The target is a DUF1795 domain-containing protein from Nocardia.

Target sequence: MTATTDLPLLTWLAAAGRGFRLAPPPGSLTTLIPRGERSDGWTLTDSYAQFPGVLECEVHPPTLDNGFVANAIRTSFVFDELDGADEILDTATDLEDLGSTDVVHQPITRLADHIVKTSYFGTYPHSGRTLYCWTDYYLIATGTGGYLLQHTKTATETQWPTVGSDFTQMTARFERTIAEAVSHDEKPA

Starting binder sequence: MKLTKEEIEEIMKKIEELADKIKEAKDNGDEEAAKEYYKQATELLEILAKNGLLMFLMTILQYFINR

Modelled complex:
Amino acid sequence: MTATTDLPLLTWLAAAGRGFRLAPPPGSLTTLIPRGERSDGWTLTDSYAQFPGVLECEVHPPTLDNGFVANAIRTSFVFDELDGADEILDTATDLEDLGSTDVVHQPITRLADHIVKTSYFGTYPHSGRTLYCWTDYYLIATGTGGYLLQHTKTATETQWPTVGSDFTQMTARFERTIAEAVSHDEKPA
Amino acid sequence: MKLTKEEIEEIMKKIEELADKIKEAKDNGDEEAAKEYYKQATELLEILAKNGLLMFLMTILQYFINR
């Protein structure tokens, strides 16, 4: 495992004064996530439900590959100070830092006044195997602060042909859930 | 605060060991031990996250999913 330092996004997250913490997002998102339908063969696991900020983890046992289970994880990072984060959201080097040489990054896309997104996809070595990884980041502003959602979909090269379309559907459902949560939270009670 | 490469590797090794201990504790029905090991792993993950090592957090979660 190679250490990473001096990464713009990771450096931004570690900056003093931002109030960074691993925590559930504010508002309605956590109550809305469980309402989505689940793709065939996917189940929830709570093996790491005690980690702060882990919102949901789905696994696909039917395609187990030599002990590796394809998975999708939604995590949340909460901040007191958000200013400037949207300018560097597409500077994540997560996969490069894990040894990837094939990563494809998407530019920052504004989904709504308060929601920006970036994505990346690539492969990296892990425990003697090559993993395909698709990560979406969503930065949601809530006044001077906000939260960063990470939706990471991971599978082996062998699994990906079977589960890749499921990941696409999961992403679409999550984005609708995010939009619903933000719309709900902006409305007066 | 910046961790050295060696410090990060040591933390990652401890988390891997804790993932194994959590599996063993759960297999033996020792829920109190599992909870304690899980708490220790969470504290180490927070150290990595506070040092801007966000993707290592997700990589570490792969160990827990696949244990």
């Amino acid at each position: 495992m190679t250490a990473t330092t001096d990464l713009p996004l990771l450096t931004w997250l570690a900056a003093a004064g931002r109030g960074f913490r691993l925590a559930p997002p504010p508002g309605s998102l956590t109550t809305l996530i469980p309402r989505g339908e689940r793709s065939d063969g996917w189940t929830l696991t709570d093996s790491y439900a005690q980690f702060p900020g882990v919102l949901e983890c789905e696994v696909h046992p039917p395609t187990l590959d030599n002990g590796f289970v394809a998975n999708a994880i939604r995590t949340s990072f909460v901040f007191d100070e958000l200013d400037g984060a949207d300018e560097i959201l597409d500077t994540a080097t997560d996969l490069e830092d894990l040894g990837s040489t094939d990563v494809v990054h998407q530019p920052i896309t504004r989904l709504a006044d308060h929601i920006v997104k970036t994505s990346y996809f690539g492969t990296y070595p892990h425990s003697g195997r090559t993993l395909y990884c698709w990560t979406d980041y969503y930065l949601i502003a809530t006044g001077t602060g906000g939260y960063l959602l990470q939706h990471t979909k991971t599978a082996t090269e062998t699994q990906w042909p079977t589960v890749g379309s499921d990941f696409t559907q999961m992403t679409a459902r999550f984005e609708r859930t995010i939009a619903e949560a933000v719309s709900h939270d902006e409305k007066p009670a | 605060m910046k961790l050295t490469k060696e410090e990060i590797e040591e933390i990652m090794k401890k988390i891997e060991e804790l993932a194994d201990k959590i599996k063993e504790a759960k297999d033996n029905g020792d829920e109190e031990a599992a909870k304690e090991y899980y708490k220790q792993a969470t504290e180490l993950l927070e150290i990595l996250a506070k040092n801007g090592l966000l993707m290592f957090l997700m990589t570490i979660l792969q160990y827990f999913i696949n244990r």

All structures and binding outcomes described here are computed predictions, not measurements.

The first variant carries p.Leu3Arg, in a binder loop where leucine makes no consistent contact with the target. It is flagged as probably binding more loosely than the parent sequence and is dropped. The complex can no longer be modelled reliably, which the contacts do not explain.

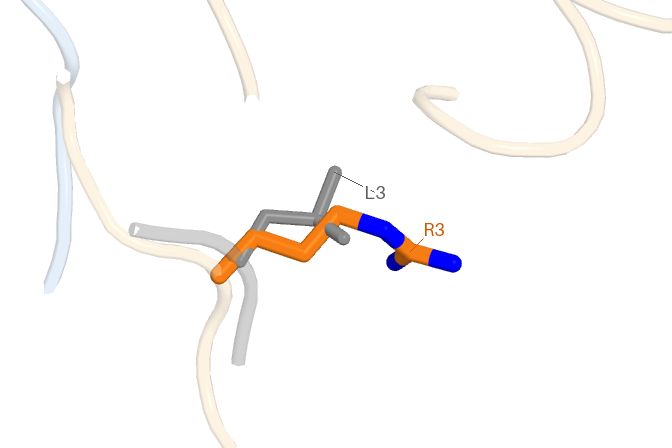
The p.Leu3Arg edit laid onto the parent's pose, with the old side chain gray, the new one orange and no target residue (blue in these close-ups) near enough to draw. Each close-up shows one of several predicted models, with close polar atoms joined by dashes; the description keeps to bonds found in a majority of the models.

The edit p.Lys5Arg replaces a helix 1 lysine that also lacks a regular target partner. This form is predicted to grip just as tightly and is not kept. Arginine finds no partner either, so preserving the charge here seems to matter little, although binder Leu54 loses contact with target Tyr137.

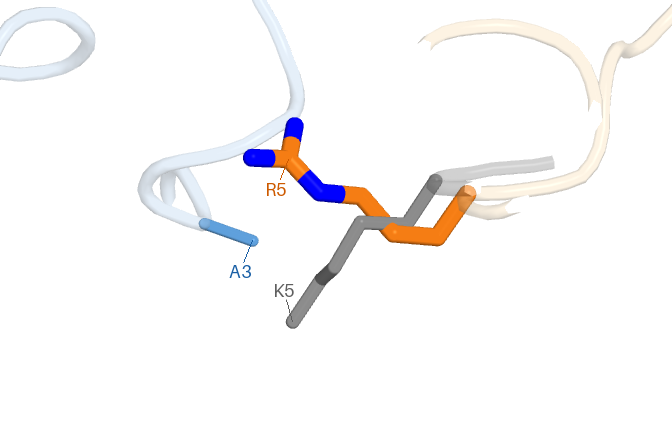
The p.Lys5Arg edit with target Ala3.

In helix 3, p.Leu57Lys changes a leucine that grazes target Leu22 and Phe77. Predicted affinity is lower than for the parent sequence, so leucine stays. No dependable binding position emerges, plausibly because a charge is costly to bury beside these nonpolar groups.

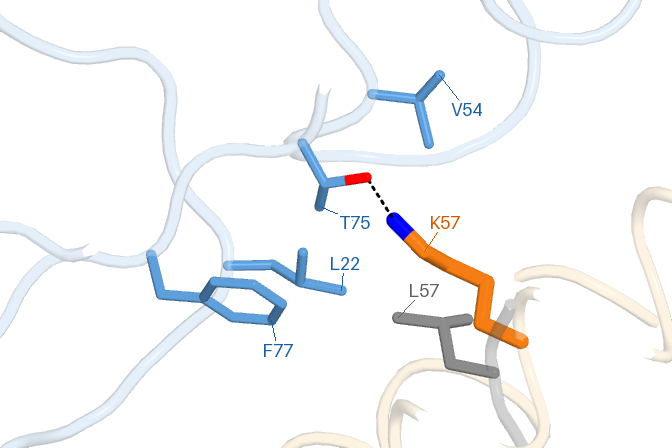
The p.Leu57Lys edit with target Leu22, Val54, Thr75 and Phe77.

In helix 2, p.Glu46Gln alters a glutamate that only brushes target Leu22. In summary, the prediction is a large improvement, and this variant becomes the parent sequence. Gln46 rests against Leu22 and hydrogen-bonds to its backbone. The amide has glutamate's reach but is neutral and can donate hydrogen bonds, which probably lets it settle closer to this loop. Binder Leu45, Met55 and Phe56 gain contacts with target Leu22, Leu95 and Asp97 respectively, while binder Ala49 and Gln62 lose theirs with target Phe20 and His126.

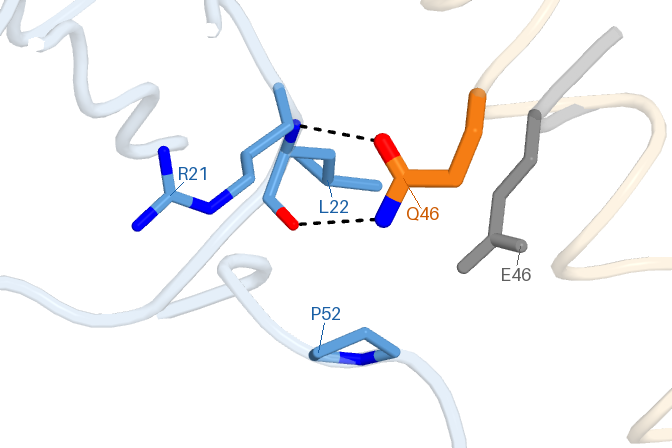
The p.Glu46Gln edit with target Arg21, Leu22 and Pro52.

The next variant combines p.Met58Gln and p.Leu61Phe in helix 3. The methionine touches target Thr152, and the leucine touches target Phe51, Val54 and Ile73. The pair is flagged as probably tighter than the parent sequence, and both edits are carried forward. Gln58 lies against target Gln150 and Thr152 and hydrogen-bonds to target Thr75 and Gln150, while Phe61 keeps leucine's partners. Binder Gln62 loses its hydrogen bonds to target Tyr124 and Thr154. An amide plausibly suits the polar strand residues around position 58, but the credit cannot be divided between the edits.

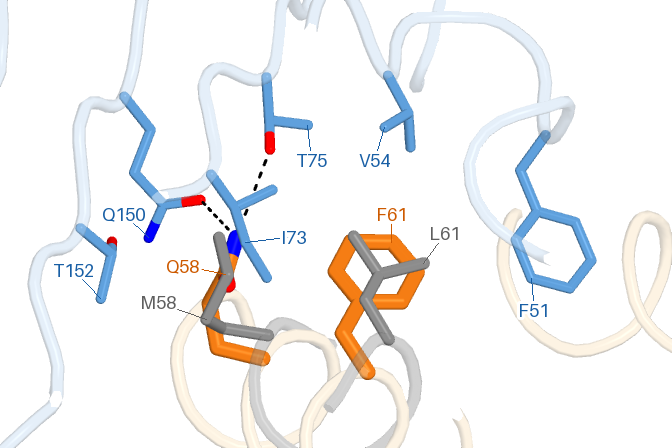
The p.Leu61Phe and p.Met58Gln edits with target Phe51, Val54, Ile73, Thr75, Gln150 and Thr152.

The edit p.Gln46Ala replaces the glutamine bonded to the backbone of target Leu22, and its companion p.Tyr63His replaces a tyrosine that skims target His126. This form is predicted to grip far less tightly, and neither edit is kept. The modelled arrangement is unreliable. Alanine cannot supply the side-chain hydrogen bond, a likely cost, though the histidine may contribute too.

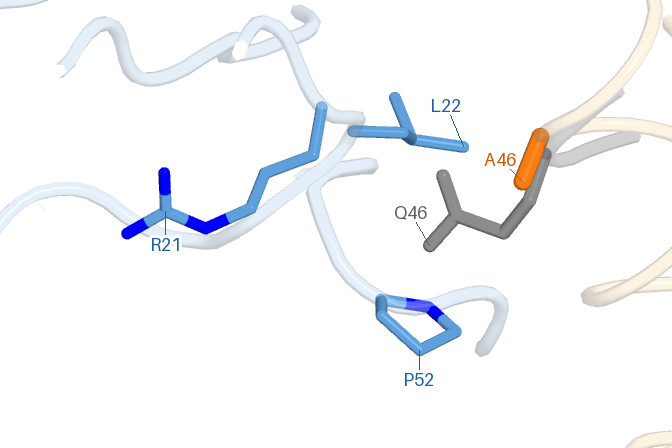
The p.Gln46Ala edit with target Arg21, Leu22 and Pro52.

Another variant pairs p.Gln46Pro, at the same contact with target Leu22, with p.Phe56Asn, where phenylalanine leans on target Asp97 and Leu98. Predicted affinity is much lower, and both edits are discarded. No trustworthy complex results. Proline lacks the amide side chain and tends to disrupt helices, while asparagine offers less nonpolar surface, so either could be responsible.

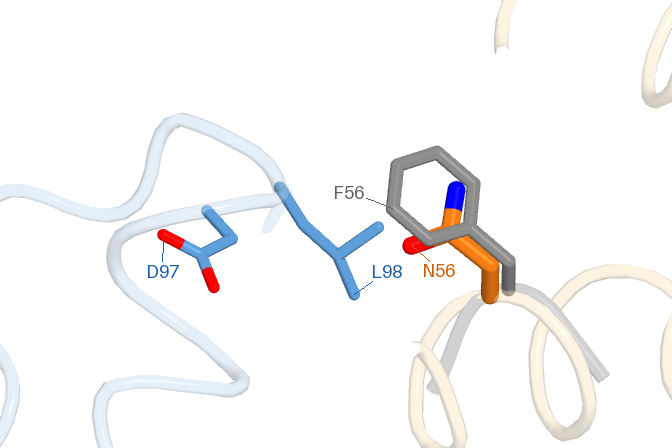
The p.Phe56Asn edit with target Asp97 and Leu98.

The edit p.Thr42Ile changes a helix 2 threonine that sits against target Pro52. The computed result is a setback, so threonine remains. Isoleucine keeps that contact and also reaches target Phe51. The contacts do not account for the decline, and they show that added hydrophobic contact need not improve a design.

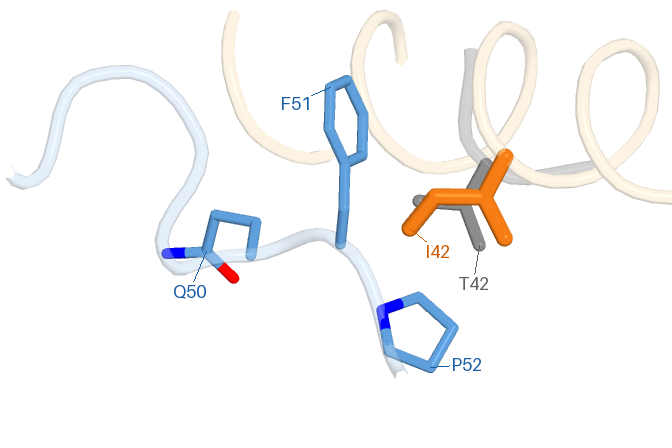
The p.Thr42Ile edit with target Gln50, Phe51 and Pro52.

With p.Lys50Glu, the charge is reversed on a helix 2 residue that lightly touches target Ala14 and Phe20. The variant is probably indistinguishable from the parent sequence in affinity and is not adopted. Glutamate makes the same marginal contacts, suggesting that charge matters little at this edge. Elsewhere, binder Met55 reaches target Thr152, and binder Gln62 trades its hydrogen bond to target Asn71 for bonds to target Tyr124 and Thr154.

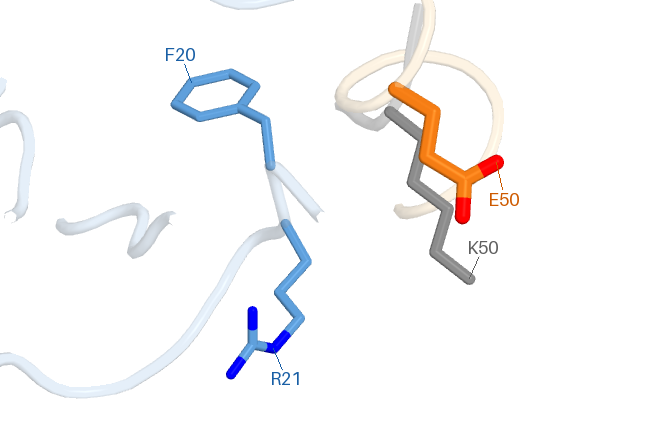
The p.Lys50Glu edit with target Phe20 and Arg21.

The edits p.Thr42Val and p.Leu54Ile come together. The threonine touches target Pro52, and the helix 3 leucine nestles among target Leu10, Phe20, Phe77 and Tyr137. This form is predicted to grip much less tightly and is set aside. Val42 touches target Phe51 and Pro52, but the binder shifts, and Ile54 instead meets target Asp94, Leu95, Leu98 and Tyr120. Binder Gln58 loses both hydrogen bonds, and binder Phe56 leaves target Leu98. Isoleucine branches nearer the backbone and may fit leucine's pocket poorly. However, a nonpolar replacement at 42 has already fared worse alone, so valine may share the blame.

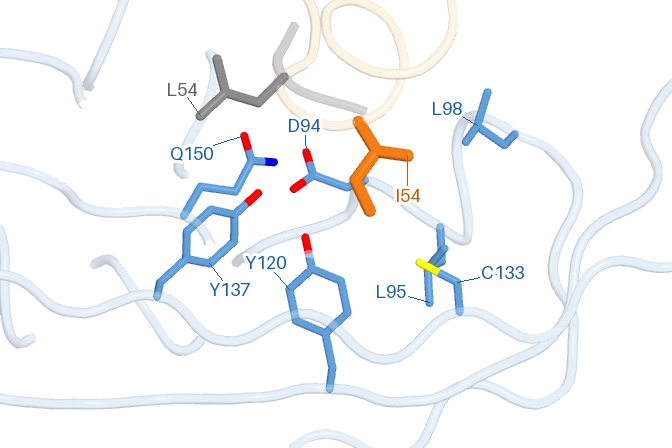
The p.Leu54Ile edit with target residues including Asp94, Leu95, Leu98, Tyr120 and Tyr137.

The edit p.Gln46Arg changes the hydrogen-bonding partner of target Leu22, while p.Asn51Gln lengthens a helix 2 residue with no persistent target contact. Predicted affinity is far lower, and the parent sequence stands. The binder cannot be placed with confidence. Arginine may be too long or too charged for the site, although its effect is not isolated.

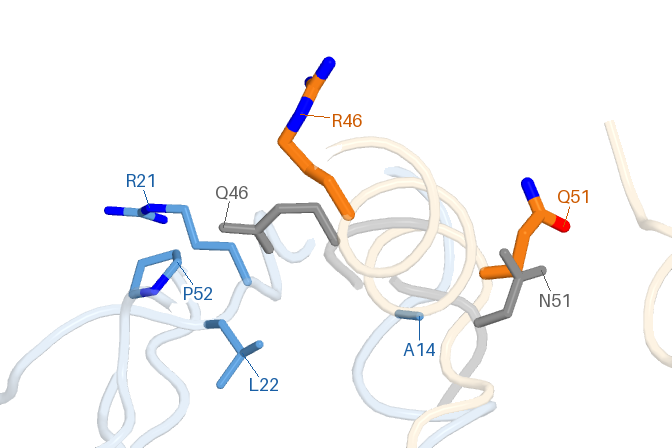
The p.Gln46Arg and p.Asn51Gln edits with target Ala14, Arg21, Leu22 and Pro52.

The edit p.Gln58Leu replaces the glutamine that hydrogen-bonds to target Thr75 and Gln150 and touches target Thr152. The prediction amounts to a setback, and glutamine is retained. Leucine contacts target Leu98, Cys133 and Thr152 and cannot make those bonds. Binder Met55 gains target Asp97, but binder Phe56 loses target Asp97 and Leu98, and binder Phe61 loses target Phe51. The missing bonds and the disturbed packing of helix 3 may both contribute.

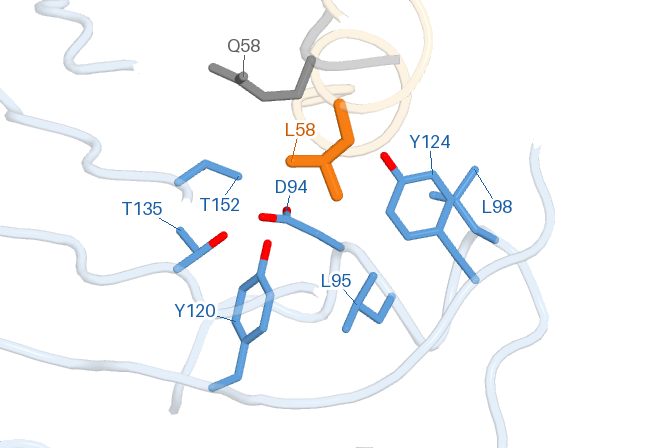
The p.Gln58Leu edit with target residues including Leu95, Leu98, Tyr124 and Thr152.

In helix 2, p.Tyr38Ser replaces a tyrosine that lies against target Gln50 and Phe51 and hydrogen-bonds to the backbone of target Ser47. It is flagged as probably looser than the parent sequence and is dropped. Serine retains only the Gln50 contact, and binder Phe61 also loses target Phe51. Tyrosine's ring probably both covers Phe51 and carries the hydroxyl far enough to reach the backbone.

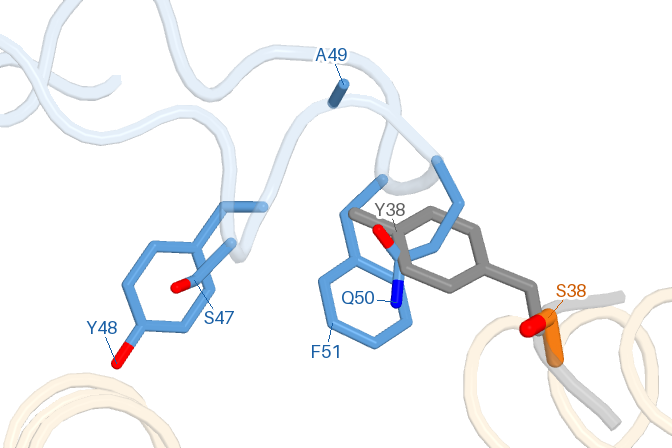
The p.Tyr38Ser edit with target Ser47, Tyr48, Ala49, Gln50 and Phe51.

The edit p.Gln58Ile replaces the glutamine bonded to target Thr75 and Gln150. It comes with p.Thr59Ile, where threonine touches target Leu98 and Tyr124 and forms a backbone hydrogen bond with target His126. This form is predicted to grip about as tightly and is not carried forward. Ile58 contacts target Ile73, Gln150 and Thr152, and Ile59 contacts target Leu98, Tyr124 and His126. Binder Gln62 also gains a hydrogen bond to target Thr154. These gains may offset the lost bonds, so glutamine at 58 appears replaceable in a suitable context.

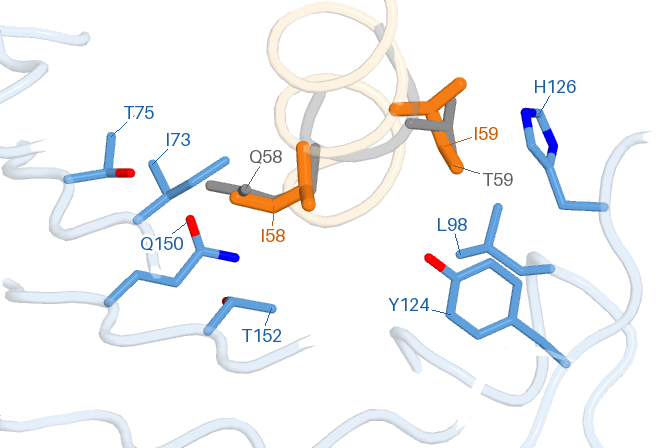
The p.Gln58Ile and p.Thr59Ile edits with target Ile73, Thr75, Leu98, Tyr124, His126, Gln150 and Thr152.

The edit p.Phe56Arg replaces the ring beside target Asp97 and Leu98, while p.Phe61Leu restores the original residue against target Phe51, Val54 and Ile73. Predicted affinity is higher, and this variant becomes the parent sequence. Arg56 forms a salt bridge with target Asp97, and Leu61 keeps the same partners. Binder Met55 reaches target Thr152, and binder Gln62 exchanges its bond to target Asn71 for bonds to target Tyr124 and Thr154. Charge pairing is a plausible source of the gain, though the two edits are not tested separately.

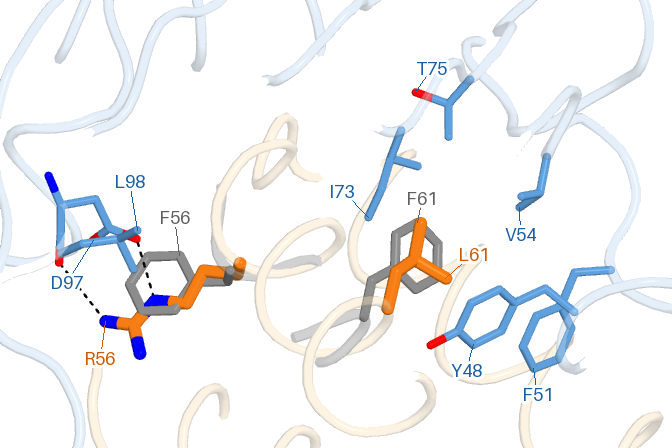
The p.Phe61Leu and p.Phe56Arg edits with target residues including Phe51, Val54, Ile73, Asp97 and Leu98.

The edit p.Lys5Ser changes a residue without a lasting target contact, and the accompanying p.Arg56Asp replaces the arginine paired with target Asp97. The computed outcome is a large setback, and neither edit is kept. Ser5 likewise has no partner, while Asp56 loses the salt bridge and only grazes target Leu98. Binder Gln58 gains target Ile73, but binder Met55 loses target Leu95 and Cys133, and binder Thr59 loses target Leu98. Repulsion between the two aspartates is a likely cause, although an effect of serine cannot be excluded.

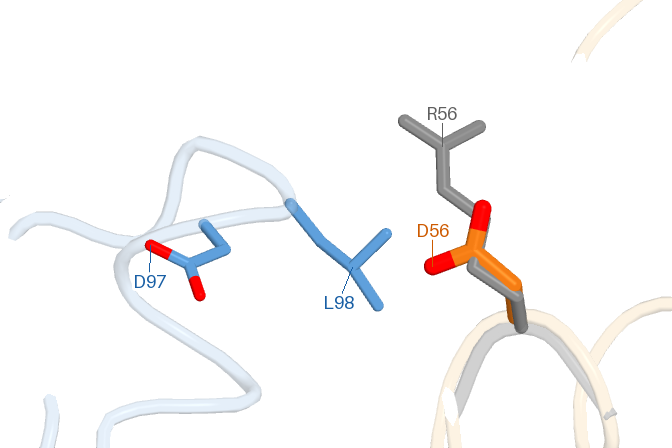
The p.Arg56Asp edit with target Asp97 and Leu98.

The best design carries p.Glu46Gln, p.Phe56Arg and p.Met58Gln, with position 61 back to leucine. Its interface is modelled with confidence, and it is predicted to bind far better than the starting binder.

Final binder sequence: MKLTKEEIEEIMKKIEELADKIKEAKDNGDEEAAKEYYKQATELLQILAKNGLLMRLQTILQYFINR

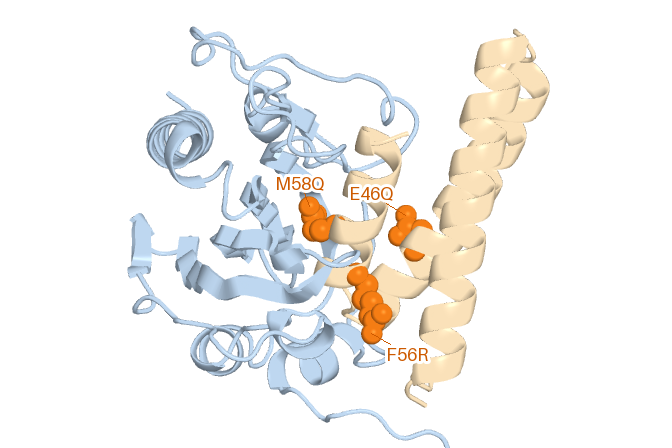
The whole final complex, with the target pale blue, the binder pale orange and side chains that differ from the start as orange spheres.

The predictions favor a binder that presents helices 2 and 3, with nonpolar packing and a few well-matched polar groups. On helix 2, they favor glutamine at 46 for the backbone of target Leu22, the clearest single gain. They also favor tyrosine at 38 for target Ser47 and Phe51, and threonine at 42 beside target Pro52.

On helix 3, the preferred design has leucines at 54 and 57 against target Phe77, and leucine at 61 by target Phe51, where phenylalanine also fits. Arginine at 56 pairs with target Asp97. Glutamine at 58 suits target Thr75 and Gln150, although isoleucines at both 58 and 59 do about as well. Binder Met55, Gln62 and Ile65 add further contacts but are never varied.

The predictions argue against arginine at 3, serine at 38, isoleucine at 42, lysine at 57 and leucine at 58. On the less direct evidence of paired edits, they also discourage alanine, proline or arginine at 46, isoleucine at 54, and aspartate at 56 facing the target's own negative charge.